Designing a nanobody against a thermonuclease family protein

How does a binder grip a surface made largely of exposed backbone and small side chains, bordered by arginines? This site, on a thermonuclease family protein from Alphaproteobacteria, poses that problem to a nanobody (VHH). All structures and binding outcomes here are computer predictions, not measurements.

Target: MTRALTALGLLLALGASACAQSLRVIDGDTVSVRGEAVRIVGLDAPEIHGRCPAESRLARQAQARLAELLAGGATITRRGRDRYGRGLAIVQDAEGRDVAQVMISEGLARPYDGRGRRAGWC

Starting nanobody: QVQLQESGGGSVQAGGSLRLSCVASGSISSIDSTDWYRQAPGKQRELVAGIFSDGSTRYGDFVKGRFTISRDNAKNTVYLQMDSLKPEDTAVYYCAAGVQLSPDRFKFYWGHGTQVTVSS

In silico complex, binder last:
Amino acid sequence: MTRALTALGLLLALGASACAQSLRVIDGDTVSVRGEAVRIVGLDAPEIHGRCPAESRLARQAQARLAELLAGGATITRRGRDRYGRGLAIVQDAEGRDVAQVMISEGLARPYDGRGRRAGWC
Amino acid sequence: QVQLQESGGGSVQAGGSLRLSCVASGSISSIDSTDWYRQAPGKQRELVAGIFSDGSTRYGDFVKGRFTISRDNAKNTVYLQMDSLKPEDTAVYYCAAGVQLSPDRFKFYWGHGTQVTVSS
Repeated sequence: MTRALTALGLLLALGASACAQSLRVIDGDTVSVRGEAVRIVGLDAPEIHGRCPAESRLARQAQARLAELLAGGATITRRGRDRYGRGLAIVQDAEGRDVAQVMISEGLARPYDGRGRRAGWC
Repeated sequence: QVQLQESGGGSVQAGGSLRLSCVASGSISSIDSTDWYRQAPGKQRELVAGIFSDGSTRYGDFVKGRFTISRDNAKNTVYLQMDSLKPEDTAVYYCAAGVQLSPDRFKFYWGHGTQVTVSS
């Protein structure tokens, strides 16, 4: 194998490794769909790097629960972008449940219509 | 609707090989990608390999050339050839299919999983 193949392989490696996953849970209100971060409509979730340890702990619980809810499949229905340009979607599990409503009902997120100040988690 | 059936899992010694199969049925002409994921206890599922309808492929960084995804359209089957297996490859391996239902709707289907265990 020649050095030319190595140079081409380097360029392919730079392009190939960055955006691999079809569906990944980022945190309790965000999933990656084919490399695009998509925010789940209707909820506000605690931040993994929150202002206090309680927020960060709840955020990890929310992330783990969302991953569990989507383990059997997912339907992503896009709802445009928010005012910051982030993609928005309704996300349903394999049973057709809106995961935002499940997360809210379990105390892992709060209702949020996209307007106004968010309450803290601490 | 898409149904996915995995097979080919089992136990092997480190350095060994396995070939996983994923047979798709149902509305399979609408599948735009078929992927293999794996999940070890306490971790999220992570992409192992994927193949798009145009034949292009992708691999997770940890694969490092050890695994190969391929497709046999006549059998509606996607394969994962796993060579040079390591104990850290121990996981449940899931077949997954992505379907773009409309410009706004994407549906992701999972199979039931097949266990791969690599002994040192």

Numbering runs sequentially along each chain, not by an antibody scheme. Residues belong to the nanobody unless marked as the target's. Each design is built from, and compared with, the best design so far.

Problem. In CDR1, D32 forms a salt bridge with target R34. What does D32Y do?

Solution. A much weaker binder is expected, and no reliable pose emerges. Tyrosine cannot supply the negative charge, which may matter to this starting interface.

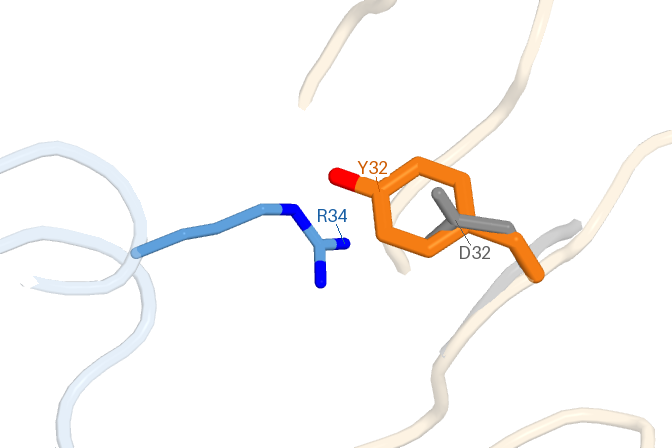
D32Y overlaid on the earlier pose near target R34, with the old side chain gray, the new orange and target residues blue. These views use one predicted model apiece and draw its polar contacts as dashes; the description keeps to bonds found in a majority of the models.

Problem. In CDR3, D104 hydrogen-bonds to target R78, backbone to backbone. How does D104Q fare?

Solution. It is expected to bind far more weakly, with no dependable pose. Glutamine could make the same backbone bond, so the contacts do not explain this.

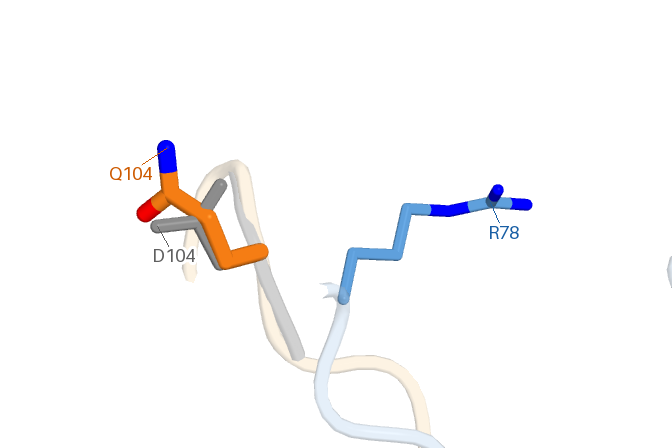
D104Q overlaid on the earlier pose near target R78.

Problem. CDR3's F108 lies against target S22 and L23 and pairs with the backbone of target A74. What follows from F108V?

Solution. The design is expected to be a stronger binder and is carried forward. V108 keeps the backbone bond, and D104 now rests against target R78. Compact, strand-favoring valine probably lets the two backbones fit together better.

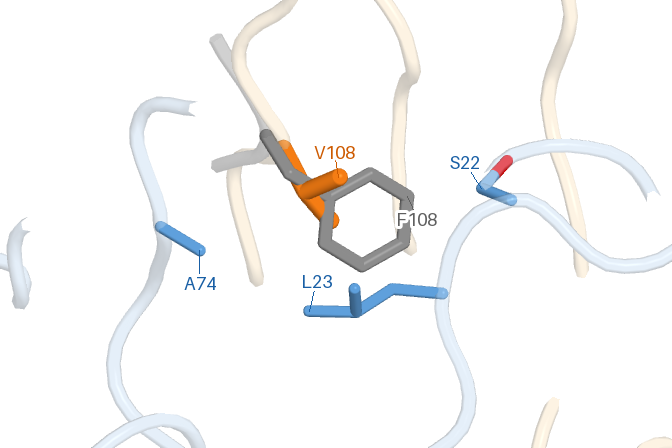
F108V with target S22, L23 and A74.

Problem. S30 in CDR1 has no lasting contact, while D104 bonds to and rests against target R78. What about S30G with D104A?

Solution. Expected binding is about the same, so neither is kept. The nanobody sits differently, with neither new residue in steady contact, making this a poor test of the original interface.

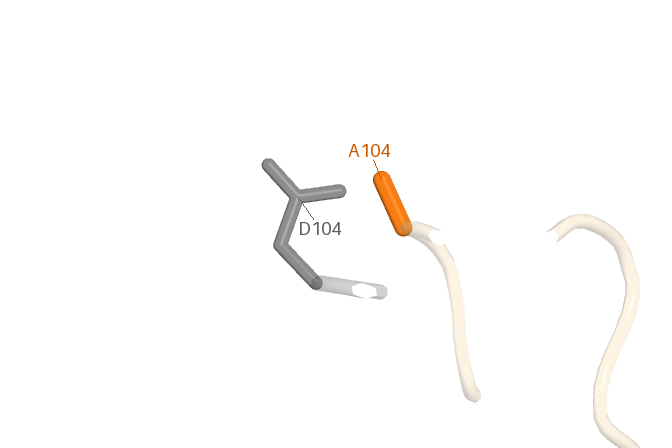
D104A, with the old and new binders superimposed.

Problem. V108 pairs with the backbone of target A74. What happens with V108W?

Solution. Expect a far weaker binder, without a convincing pose. The large indole probably crowds the paired strands.

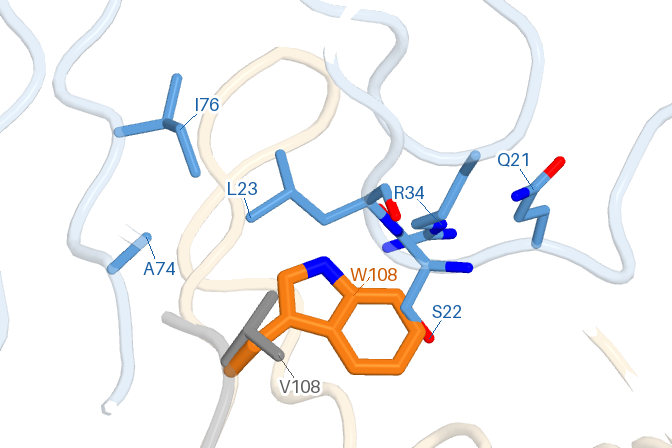
V108W overlaid on the earlier pose near target S22, L23, A74 and I76.

Problem. CDR1's D35 hydrogen-bonds to the side chain and backbone of target S22. What does D35G change?

Solution. The design is expected to be neither stronger nor weaker and is set aside. Glycine loses those bonds, while framework L47 gains contact with target A20. The bonds appear dispensable, perhaps because water can replace them.

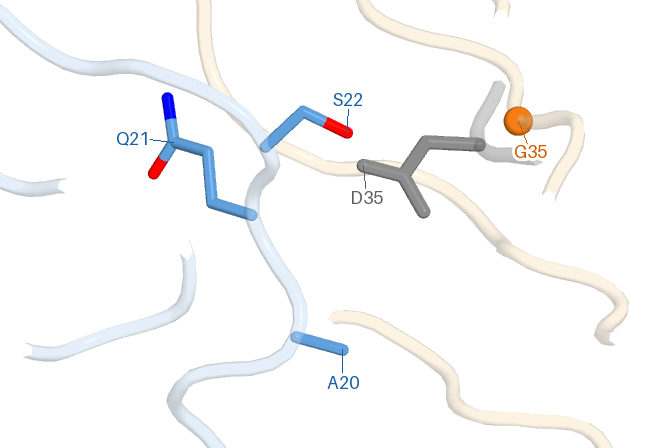
D35G with target A20, Q21 and S22.

Problem. CDR3's F106 nestles against target S22, V33 and R34 and pairs with the backbone of target I76. How does F106A fare?

Solution. Much weaker binding is expected, and the pose becomes uncertain. A methyl group cannot cover the same surface, so the ring is probably a hydrophobic anchor.

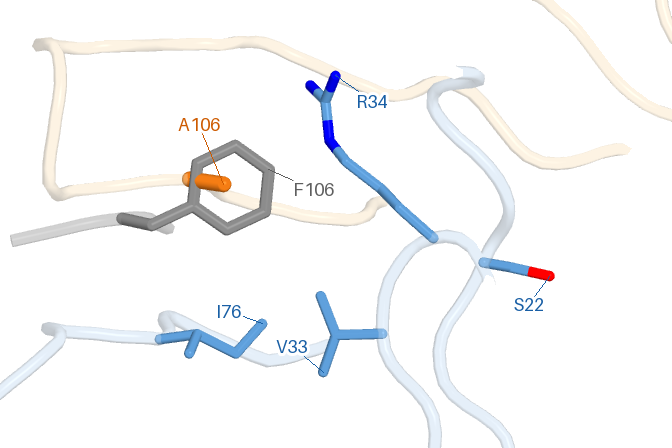
F106A with target S22, V33, R34 and I76.

Problem. G98 in CDR3 only grazes target S22. What comes of G98N?

Solution. Expected strength hardly moves, and G98 stays. The nanobody adopts another pose in which asparagine finds no steady partner.

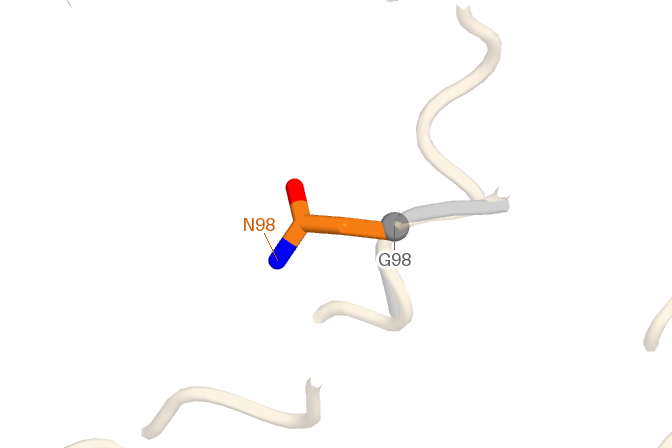
G98N, with the old and new binders superimposed.

Problem. CDR3's R105 rests against target T77. What does R105T do?

Solution. A stronger binder is expected, and this becomes the best design so far. T105 merely brushes target T75, I76 and T77, while D104 gains a salt bridge with target R79. Threonine suits strands, and removing a positive charge near the target's arginines may also help.

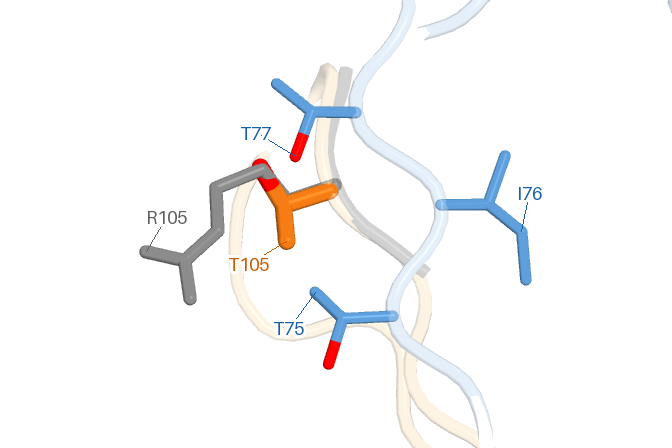
R105T with target T75, I76 and T77.

Problem. In CDR2, F52 has no steady contact, and R58 hydrogen-bonds to the backbone of target S17. What about F52S with R58W?

Solution. Together they give what is expected to be a stronger binder, and both are kept. W58 lies against target A20, S52 has no regular partner, and the D104 salt bridge disappears. The new nonpolar contact may help, but neither replacement is tested alone.

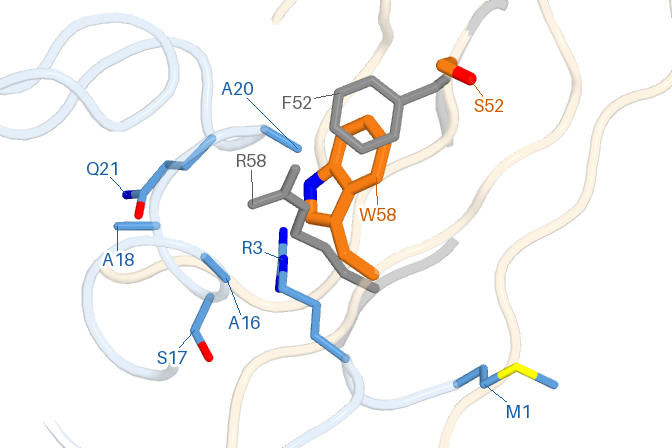
R58W and F52S, with target residues including S17, A20 and Q21.

Problem. D104 still pairs with the backbone of target R78. What follows from D104N?

Solution. Binding is expected to stay level, so D104 remains. Asparagine keeps the backbone bond and leans on target R78, while W58 also reaches target C19. The charge appears unnecessary in this design.

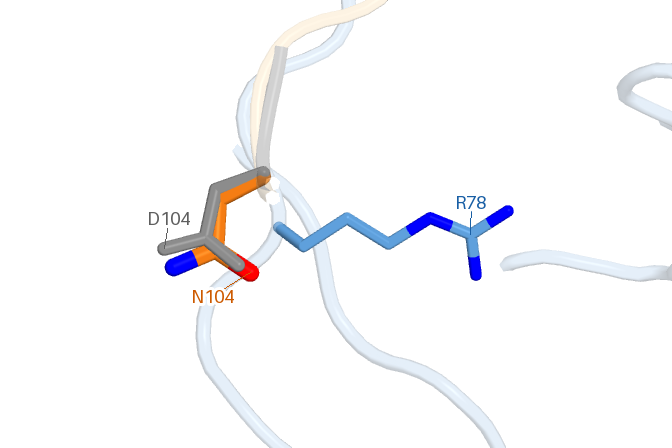
D104N with target R78.

Problem. With that same backbone bond to target R78 in place, how does D104Q fare now?

Solution. This time an equally strong binder is expected, and the replacement is not adopted. The backbone bond survives. The contrast with the earlier D104Q suggests that the intervening replacements make the interface more tolerant.

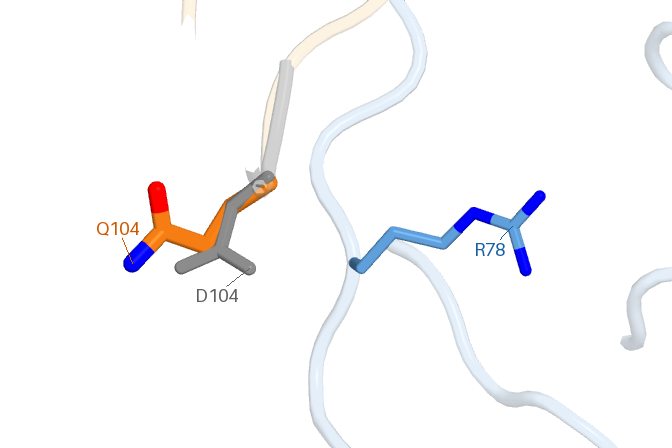
D104Q with target R78.

Problem. D35 still makes its hydrogen bonds with target S22. What happens with D35F?

Solution. The expectation is a far weaker binder, with no trustworthy pose. Since glycine is tolerated here, the ring's bulk is a likelier cause than the lost bonds.

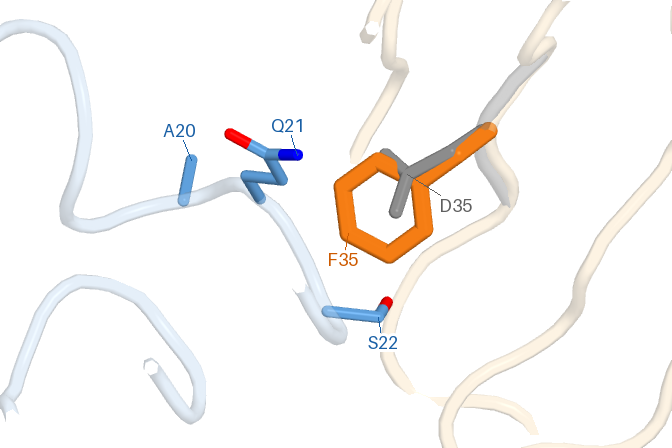
D35F overlaid on the earlier pose near target A20, Q21 and S22.

Problem. In CDR3, T105 skims target T75, I76 and T77, and K107 skims target A74 and T75. What about T105Y with K107S?

Solution. This design is expected to bind much more weakly. In a different pose, Y105 lies against target G73 and A74, and S107 hydrogen-bonds to the backbone of target G72 and G73. The strand pairing may have slipped, through either replacement or both.

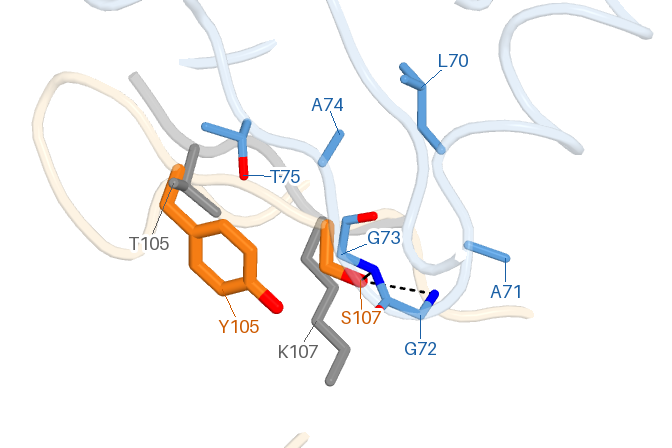
T105Y and K107S, with the binders superimposed, near target G72, G73 and A74.

Problem. T57 in CDR2 has no lasting target contact. What does T57L do?

Solution. No real change in binding is expected, and T57 stays. Leucine finds no steady partner either, so its added hydrophobic surface probably goes unused.

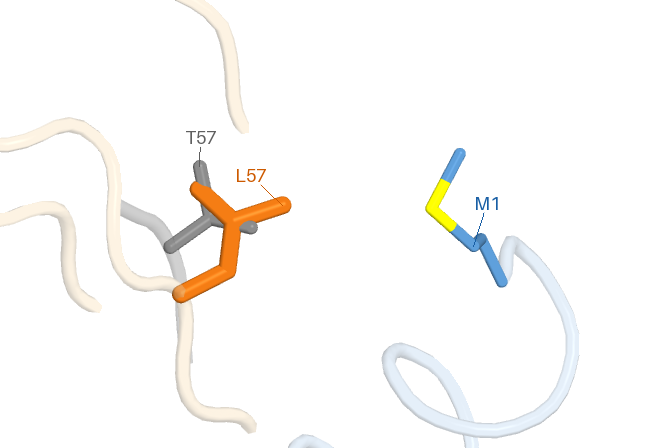
T57L with target M1.

Problem. CDR1's S33 lightly touches target S22, and T105 skims target T75, I76 and T77. What follows from S33R with T105D?

Solution. A much weaker binder is expected, with no settled pose. Arginine may crowd the site or repel target R34, and aspartate suits strands poorly, but their effects cannot be separated.

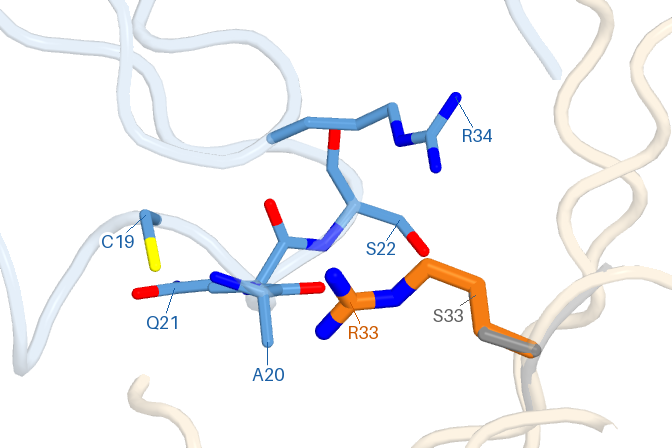
S33R overlaid on the earlier pose near target Q21, S22 and R34.

Problem. D104 pairs with the backbone of target R78, and K107 grazes target A74 and T75. How does D104S with K107G fare?

Solution. The pair is expected to make a far weaker binder. Both positions keep those contacts, and D32 regains its salt bridge with target R34. However, framework R45 stops resting against target A71, and framework W110 loses its bond to the backbone of target L70. Flexible glycine may loosen the strand, though it is not tested alone.

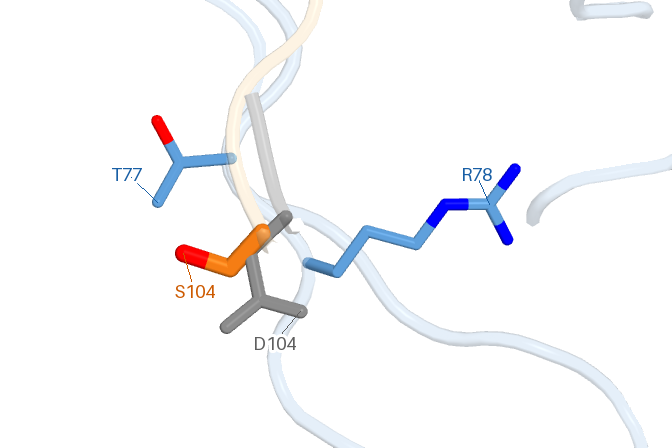
D104S with target T77 and R78.

Problem. V108 now touches target S22 as well as pairing with target A74. What does V108W do in this setting?

Solution. Again, far weaker binding is expected. The backbone bond holds, but the pose shifts: D35 loses its bond to the backbone of target S22, and F106 leaves target S22 and V33. The indole seems to displace its neighbors.

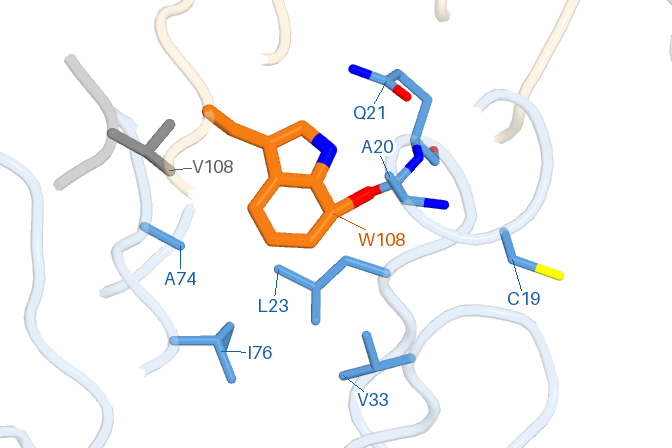
V108W with target residues including L23, V33, A74 and I76.

The best design overall carries F52S, R58W, R105T and F108V. It is expected to be a much stronger binder than the start, and its interface is modelled with confidence.

Final nanobody: QVQLQESGGGSVQAGGSLRLSCVASGSISSIDSTDWYRQAPGKQRELVAGISSDGSTWYGDFVKGRFTISRDNAKNTVYLQMDSLKPEDTAVYYCAAGVQLSPDTFKVYWGHGTQVTVSS

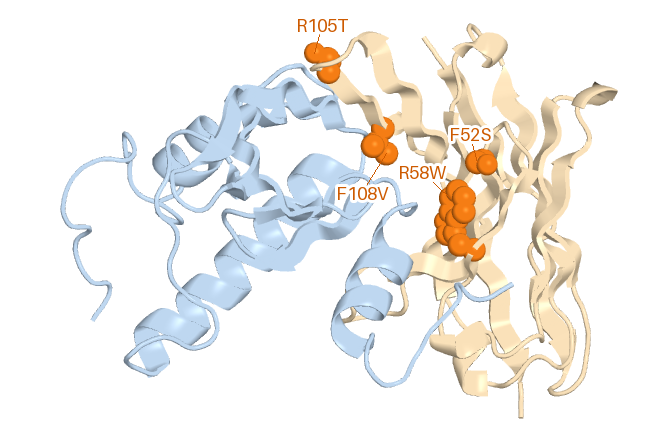
The final complex, with the target pale blue, the nanobody pale orange and the changed side chains as orange spheres.

The predictions favor a CDR3 strand whose positions 104, 106 and 108 pair with the backbone of target R78, I76 and A74. Position 106 wants its aromatic ring against target S22, V33 and R34, while 108 does best with compact valine. Threonine is preferred to arginine at 105, and 104 accepts aspartate, asparagine or glutamine once the other replacements are present.

Around this strand, framework R45 and W110 hold the target's helix end at L70 and A71, Y37 bonds to the backbone of target L23, and L47 meets target Q21. Q100 hydrogen-bonds to target R34, and W58, favored together with S52, covers target A20. Position 35 can bond to target S22 through aspartate but also tolerates glycine.

The predictions argue against bulky rings at 35 and 108, alanine at 106 and, in the starting design, tyrosine at 32. They also advise caution with the S33R and T105D pair and with replacing K107, since both designs that replace it fare poorly, though each carries a second change.